# Recognizing methylmalonyl-CoA epimerase with a nanobody

A histidine in a surface loop marked this site on methylmalonyl-CoA epimerase from a Chloroflexota bacterium. Nonpolar residues lay around it, and a helix rich in charged side chains ran nearby. Every structure and outcome described here was computed, and none was measured.

The target sequence was: MKVEKVDHISIAVRDLEAAVERWQAMLGLQVARRYRDEEGEKINVAQFQVGETIIELMEPTSPDSEVQKFLDRRGEGIMLLSLRVEDCKQALQELQGKGAVVIDQEPRRFGEARFGFVHPKSFNGVLLELISGT

The starting nanobody was: QVQLQESGGGLVQAGGSLRLSCAASGSLNDDMSVGWYRQAPGKQRELVAAIFTDWLTRYANSVKGRFTISRDNAANTVYLQMNSLKPEDTAVYYCNVIEFLGPVVYYQYWGQGTQVTVSS

The two are predicted to dock like this:
């Protein structure tokens, strides 16, 4: 695979609007995009464009959200690092062949995006996401 | 070395419930990933549910909202609660444990499987 860039860094927060207000006031950033994913990942998202990378704040919309479970166990903070690749499925298969434990062997979908996770034990405790179609 | 033994399978009517148990011979800890897979006749083994970390759990889309994976490390046991069972859930269900030794080195342990049959 060829890693094209850091697509985004996702940060779990308990109160999205309070976090957005703080990041805007303290760093002079402005929210570039917002979205809500009730059916899939069960999150509310606000994104800041920072150079070629996105900093993404995520709050859960349901107790069943993985973001809520992360908050319960780890508190607020960086939850994942997402790297853009040309073909997510091929990239996940390649990592599995190299000994990584792949969580999503079949990519998940959000609009045109395809994404999947690799176990944090394979990358020094980092939850790595591979994403394509962004 | 970990040995796994599943139990709780059987015959059940559609809409019914079963709870699978997986007893581990060694200690389970939060650094190990645990999961349930299934294999129907003529099909590949597929993921049903897994606890990959103490906060990251995955379910197959076909079982979300109906099945719940849990673990009891003190009892060295992994569970799969299966509710609202459908005939398409008929399969042999396998317990799985991953023990990490390094970032690219791990052991994977499998049970012998337990049959679940869901009748119409």
């Amino acid at each position: 695979m060829k890693v094209e860039k850091v697509d985004h860094i996702s940060i779990a927060v308990r109160d999205l609007e309070a976090a957005v207000e703080r990041w805007q006031a303290m760093l002079g950033l402005q929210v570039a995009r917002r979205y809500r994913d009730e059916e899939g990942e069960k999150i509310n998202v606000a994104q800041f464009q920072v150079g070629e990378t996105i900093i993404e704040l995520m709050e859960p919309t349901s107790p069943d959200s993985e973001v809520q479970k992360f908050l319960d166990r780890r508190g607020e903070g960086i939850m994942l690092l997402s790297l853009r690749v040309e073909d997510c499925k091929q990239a996940l298969q390649e990592l599995q062949g190299k000994g990584a434990v792949v969580i999503d062997q079949e990519p998940r979908r959000f609009g045109e995006a395809r994404f999947g996770f690799v176990h944090p034990k394979s990358f020094n405790g980092v939850l790595l996401e591979l994403i394509s179609g962004t | 070395q970990v040995q796994l033994q599943e139990s709780g399978g059987g015959l059940v009517q559609a809409g019914g419930s079963l709870r699978l148990s997986c007893a581990a011979s060694g200690s389970l800890n939060d650094d190990m990933s645990v999961g349930w897979y299934r294999q129907a006749p003529g099909k590949q083994r597929e993921l049903v549910a897994a606890i990959f970390t103490d906060w990251l759990t995955r379910y197959a889309n076909s079982v979300k909202g109906r099945f719940t994976i849990s673990r009891d490390n003190a009892a060295n046991t992994v569970y799969l609660q299966m509710n609202s069972l459908k005939p398409e859930d008929t399969a042999v269900y396998y317990c799985n444990v991953i023990e990490f030794l390094g970032p690219v080195v791990y052991y994977q342990y499998w049970g012998q499987g337990t049959q679940v049959t869901v009748s119409s």

Residues were numbered sequentially along each chain, without an antibody numbering scheme. Each variant was made from the running best, initially the starting nanobody, and compared with it.

## The H119 loop and the neighboring helix

The first edit, S33→N, replaced a CDR1 serine that hydrogen-bonded to the target's H119. It left the nanobody a far weaker binder in the prediction. No reliable binding arrangement emerged. Asparagine can also form hydrogen bonds, so its extra bulk was a plausible cause.

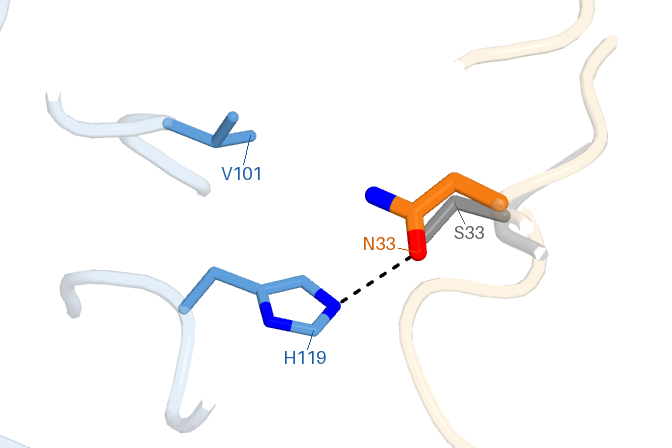
S33→N is shown near the target's V101 and H119, with the old side chain gray, the new one orange and target residues blue. Throughout, dashed lines are the polar contacts of just the one model drawn; the description keeps to bonds found in a majority of the models.

R58→L changed a CDR2 arginine that formed salt bridges with the target's E66 and D104, rested against I103 and lay near the like-charged R108. In this variant, the predicted interaction was weakened. Leucine kept only I103, and the binder's D31, W55 and L56 shifted their contacts. The salt bridges were probably worth more than any relief from repulsion.

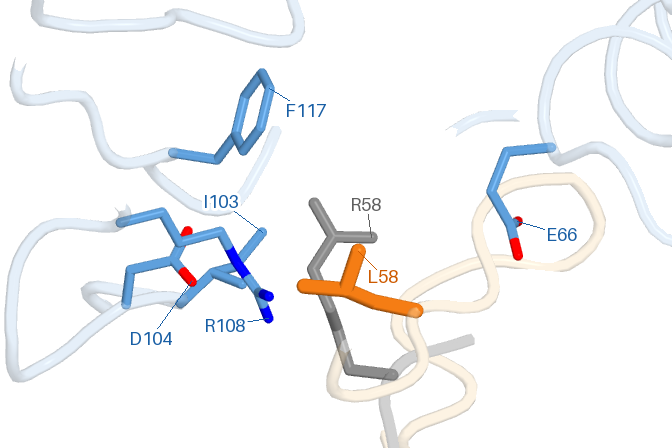
R58→L is shown with the target's E66, I103, D104 and R108.

W55→V altered the CDR2 tryptophan that lay against the target's K69, F70, R73, R74, M79 and L127. Benchmarked against the running best, the variant ranked far lower for predicted binding. The model could not place it with confidence. Valine, though nonpolar, was presumably too small to span this surface.

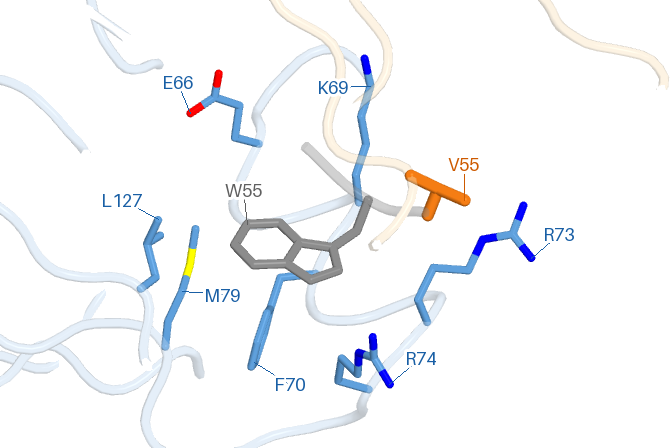
W55→V is overlaid on the earlier pose, among target residues including F70, M79 and L127.

F52→Y, T53→A and V104→T came together. In CDR2, F52 touched the target's I103 and H119, with a backbone hydrogen bond to the latter, and T53 touched P120; in CDR3, V104 met the target's G99. The combination appeared detrimental to predicted binding. Y52 and T104 kept their partners, while A53 left P120 and only grazed H119. The binder's T57 also gained a hydrogen bond to the target's K69. The loss could not be assigned to any one edit.

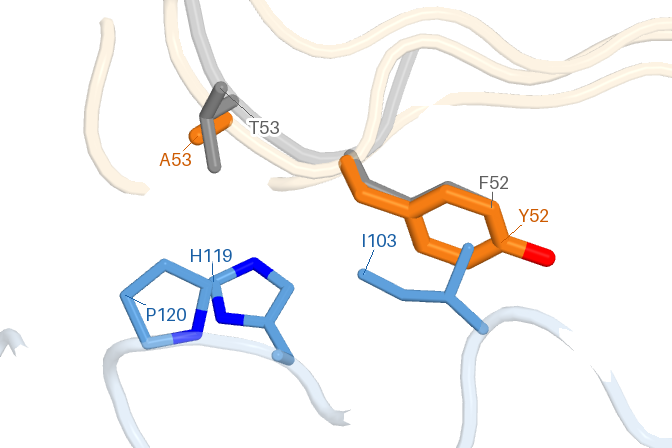
F52→Y and T53→A are shown with the target's I103, H119 and P120.

S33→R put a long, positive side chain in place of the serine bonded to the target's H119. Set against the running best, its predicted binding was far inferior. No dependable complex was obtained, which again suggested limited room beside the histidine.

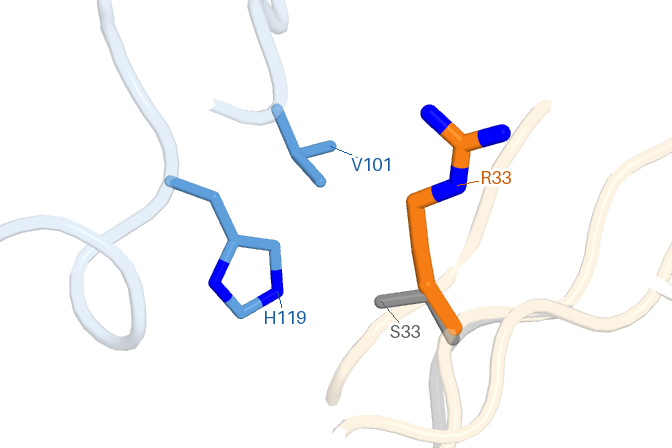
S33→R is overlaid on the earlier pose, near the target's V101 and H119.

The next variant combined W55→K, at the tryptophan against the target's helix, with F100→E and Y106→V in CDR3. F100 had touched the target's V101, H119 and K121, and Y106 had touched V101. With these edits engineered in, the target was predicted to find the nanobody a far looser partner. Its placement became uncertain. Removing aromatic rings from both loops probably cost much nonpolar contact, although the individual effects were inseparable.

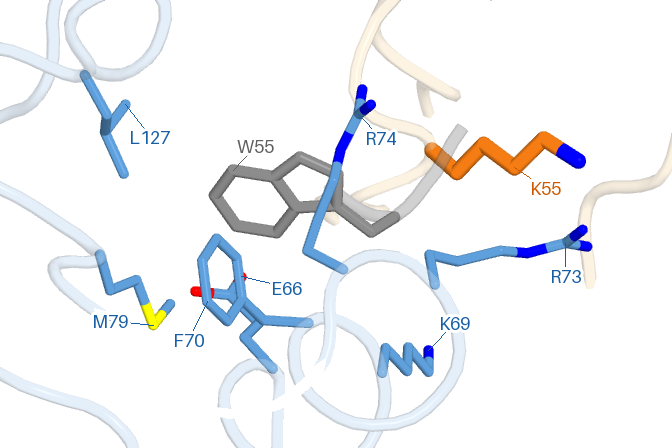
W55→K is overlaid on the earlier pose, with target residues including K69, F70 and R73.

W55→E, made alone, put an acid where the tryptophan met the target's K69, R73 and R74 and the nonpolar F70, M79 and L127. It left a far weaker predicted binder, with no trustworthy arrangement on the target. Opposite charges nearby apparently could not make up for losing a broad ring. The starting nanobody remained the running best.

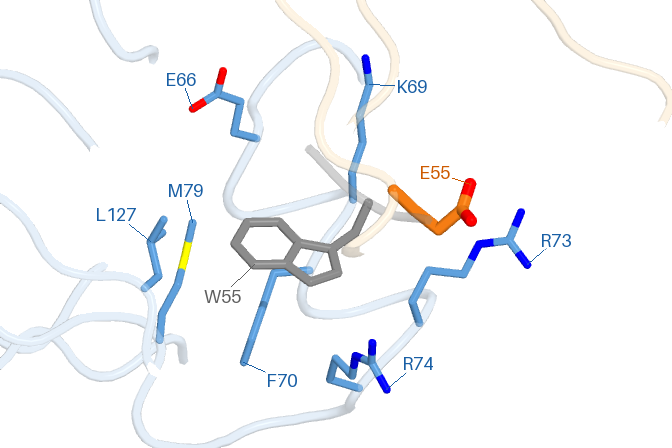
W55→E is overlaid on the earlier pose, with target residues including K69, R73 and R74.

## The flanking contacts of the binding loops

T57→Y enlarged a CDR2 threonine that only brushed the target's E66 and K69. In this variant, the modelled interaction was strengthened, and it became the running best. Tyrosine settled against K69, while the binder's L56 lost contact with E66. The ring probably made use of the lysine's hydrocarbon stem, which offers nonpolar surface below its charged tip.

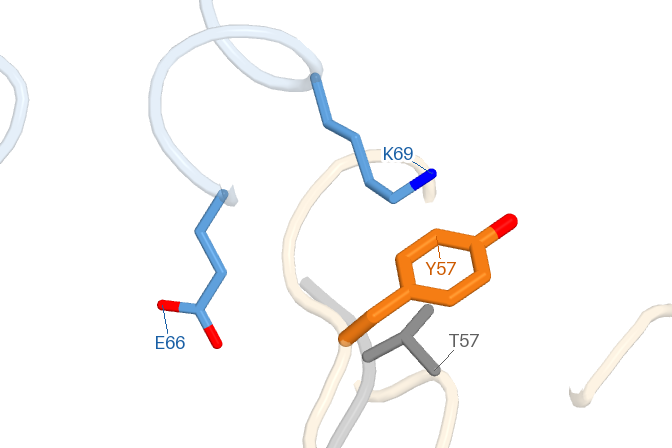
T57→Y is shown with the target's E66 and K69.

R58→A, P103→I and Y106→K were then combined. R58 had bridged to the target's E66 and D104, the CDR3 residue P103 had touched and backbone-bonded to S122, and Y106 had rested on V101. Benchmarked against the running best, the variant ranked far lower for predicted binding. A58 lost the salt bridges and K106 found no lasting partner, although the binder's I103 kept S122 and added K121. The lost bridges echoed R58→L, but the other edits may have contributed.

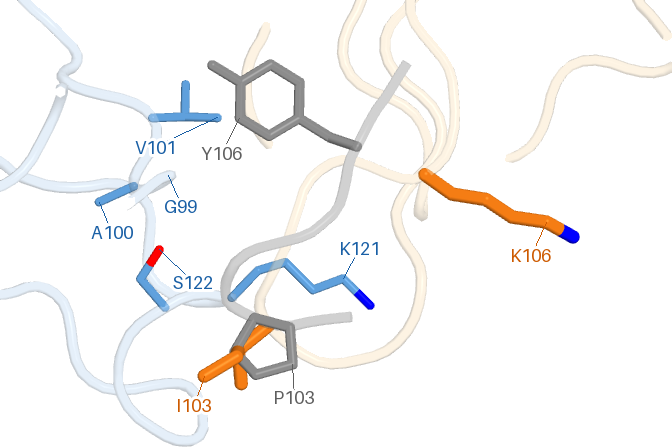
P103→I and Y106→K are shown with target residues including V101, K121 and S122.

S33→E tried an acid at the serine that hydrogen-bonded to the target's H119. It appeared strongly detrimental to predicted binding. Glutamate still bonded to H119, but the binder's T53 lost P120 and its D54 lost a backbone hydrogen bond to R73. Neutral, positive and negative replacements had now all fared badly, and all were larger than serine. Size seemed the common problem, perhaps because a longer side chain displaced CDR2.

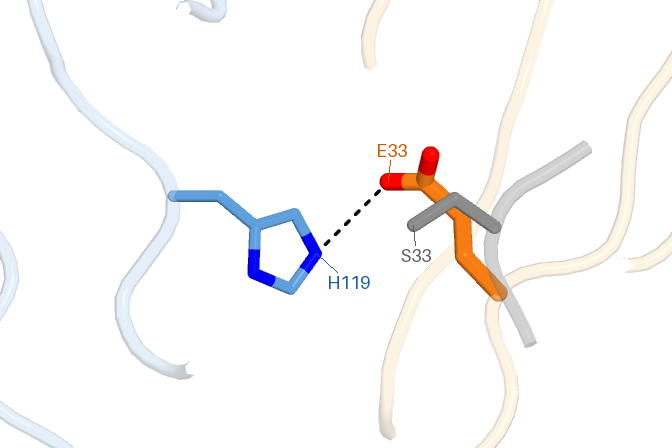
S33→E is shown with the target's H119.

## The nonpolar surface around H119

L56→I rearranged a CDR2 side chain that, in the running best, touched only the target's I103. Set against that design, the variant showed superior predicted binding and was carried forward. Isoleucine kept I103 and also reached P120 and L127. The two amino acids are isomers, so branching closer to the backbone probably gave the better fit.

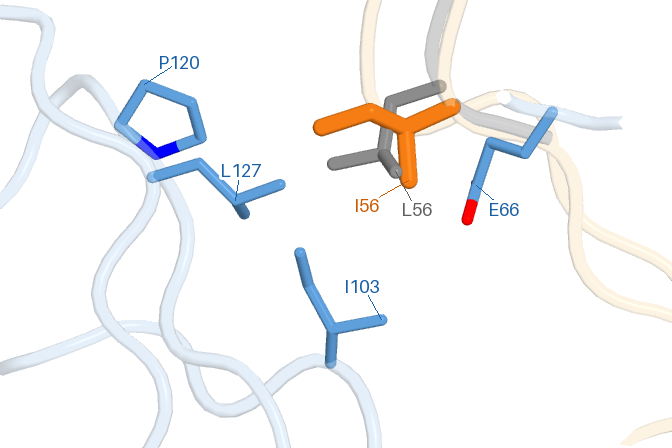
L56→I is shown with target residues including I103, P120 and L127.

I56→A reduced that side chain, which lay against the target's I103, P120 and L127, to a methyl group. With this edit, the target was expected to find the nanobody a far looser partner. No convincing complex was modelled. Alanine presumably left empty a space that leucine had filled adequately and isoleucine better.

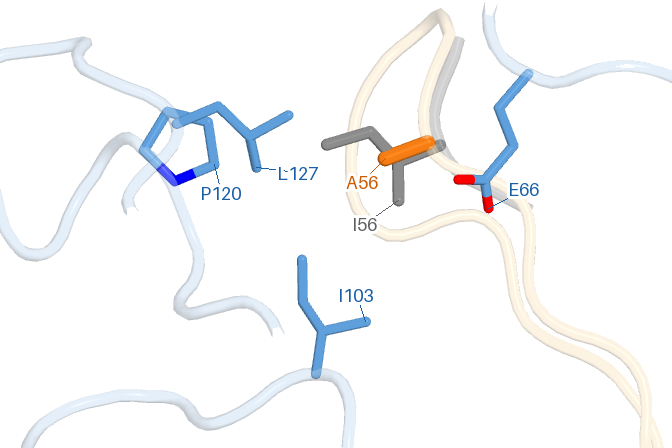
I56→A is shown with target residues including I103, P120 and L127.

F52→Y returned on its own, adding a hydroxyl to the ring against the target's I103 and H119. It left the nanobody about as good a predicted binder, and was not retained. Both contacts and the backbone hydrogen bond persisted. This pointed toward T53→A or V104→T as the source of the earlier combined loss, although the background had since changed.

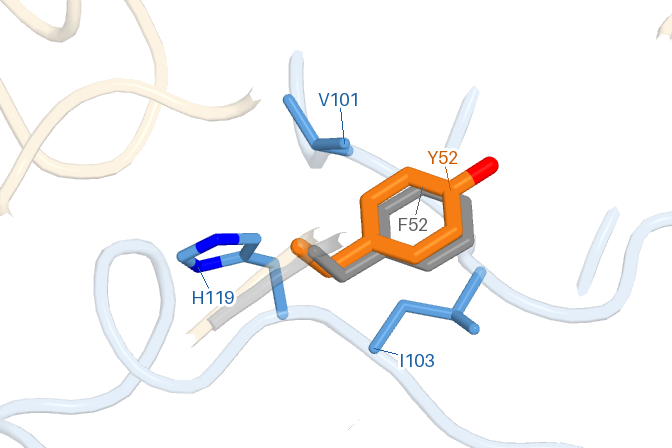
F52→Y is shown with the target's V101, I103 and H119.

F100→D replaced the CDR3 ring that covered the target's V101, H119 and K121. In this variant, the predicted interaction was greatly weakened. The nanobody could not be positioned reliably. As with the earlier variant containing F100→E, a nearby lysine apparently did not make an acid a substitute for the ring.

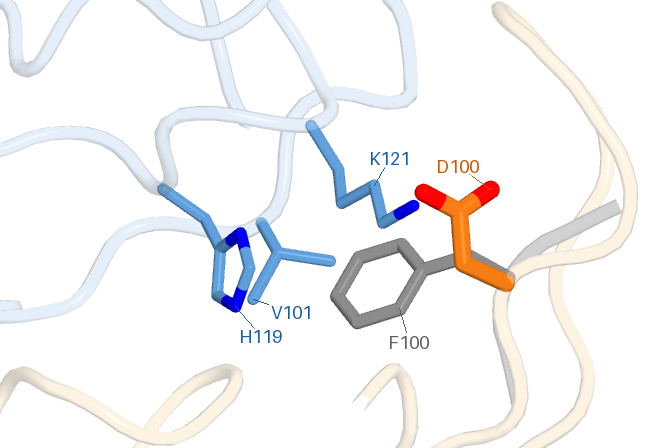
F100→D is overlaid on the earlier pose, with the target's V101, H119 and K121.

## The arginine rim and the tip of CDR3

D30→E, D54→F and W55→Y were introduced together. In the running best, D30 of CDR1 had no persistent target contact, D54 touched the target's R73, and W55 touched K69, F70, R73, M79 and L127. Benchmarked against that design, the variant ranked higher for predicted binding, and all three edits were kept.

E30 formed a salt bridge with the target's R73, F54 lay against R73 and R74, and Y55 retained the tryptophan's partners except R73. The binder's T53 lost P120. Glutamate's longer reach and an aromatic ring against the arginines were plausible advantages, but no edit was isolated. Unlike the earlier replacements at position 55, tyrosine preserved a broad aromatic face.

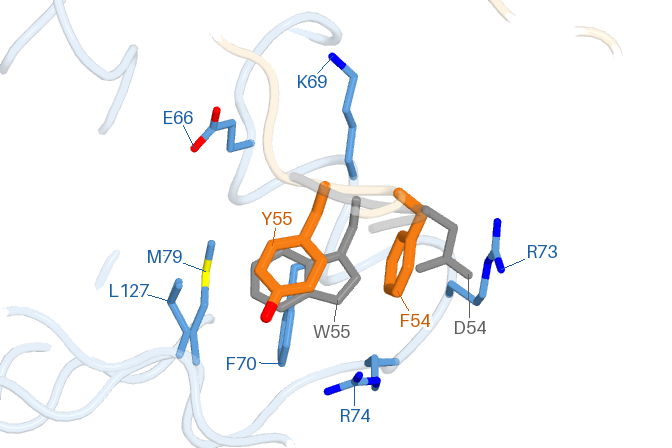
W55→Y and D54→F are shown with target residues including F70, R73, R74 and M79.

V105→T added polarity at a CDR3 position with no sustained target contact. It appeared inconsequential for predicted binding and was not adopted. Threonine also stayed clear of the target, which probably explained the indifference.

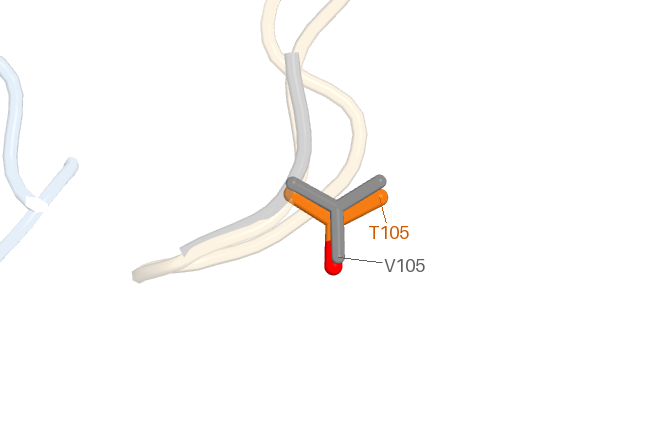
V105→T is shown with no target residue close enough to be drawn.

V104→I lengthened the CDR3 valine that rested on the target's G99. Set against the running best, its predicted binding was essentially indistinguishable, and valine stayed. Isoleucine touched the same glycine, so the added carbon seemed to find nothing further to cover.

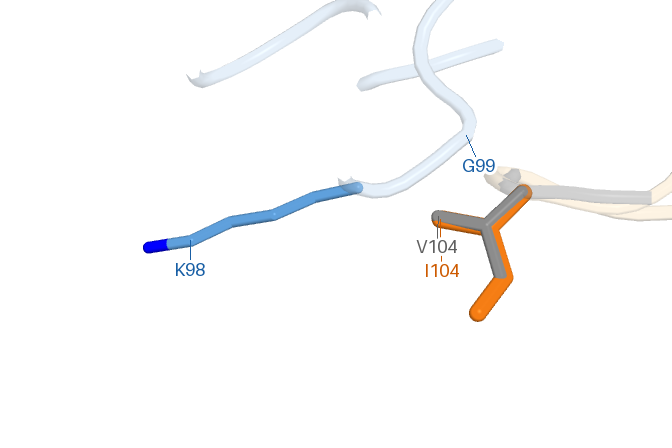
V104→I is shown with the target's K98 and G99.

## The whole interface

The best design overall carried D30→E, D54→F, W55→Y, L56→I and T57→Y. Its predicted binding was far better than that of the starting nanobody, and its interface was modelled with confidence.

Its sequence was: QVQLQESGGGLVQAGGSLRLSCAASGSLNEDMSVGWYRQAPGKQRELVAAIFTFYIYRYANSVKGRFTISRDNAANTVYLQMNSLKPEDTAVYYCNVIEFLGPVVYYQYWGQGTQVTVSS

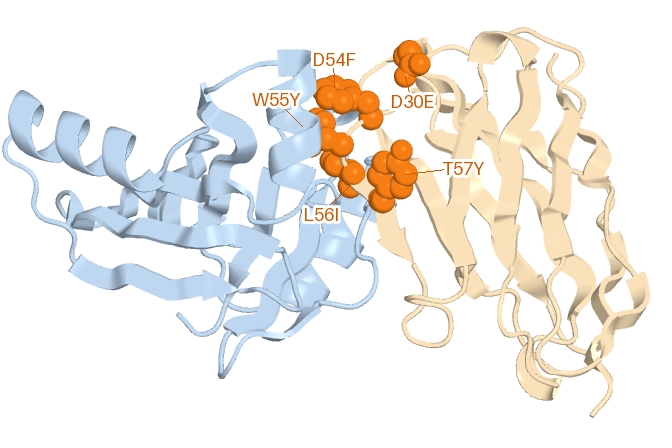
The final complex is shown with the target pale blue, the binder pale orange and the changed side chains as orange spheres.

The predictions favored a small serine at binder position 33, hydrogen-bonded to the target's H119, with aromatic rings at 52 and 100 against the same histidine. CDR2 carried much of the remaining interface. It did best with an aromatic residue at 55 against the target's F70, M79 and L127, isoleucine at 56 against I103, P120 and L127, tyrosine at 57 along K69, and arginine at 58 pairing with E66 and D104. The binder's E30 and F54 suited the target's arginine rim, though only as part of a combined change.

The predictions disfavored enlarging the binder's S33, shrinking positions 55 or 56, removing the charge at 58, and trading the rings at 55 or 100 for acids, even beside positive target residues. Conservative edits at 104 and 105 offered no computed gain. Overall, the modelled target preferred closely fitted nonpolar and aromatic side chains, with salt bridges around them.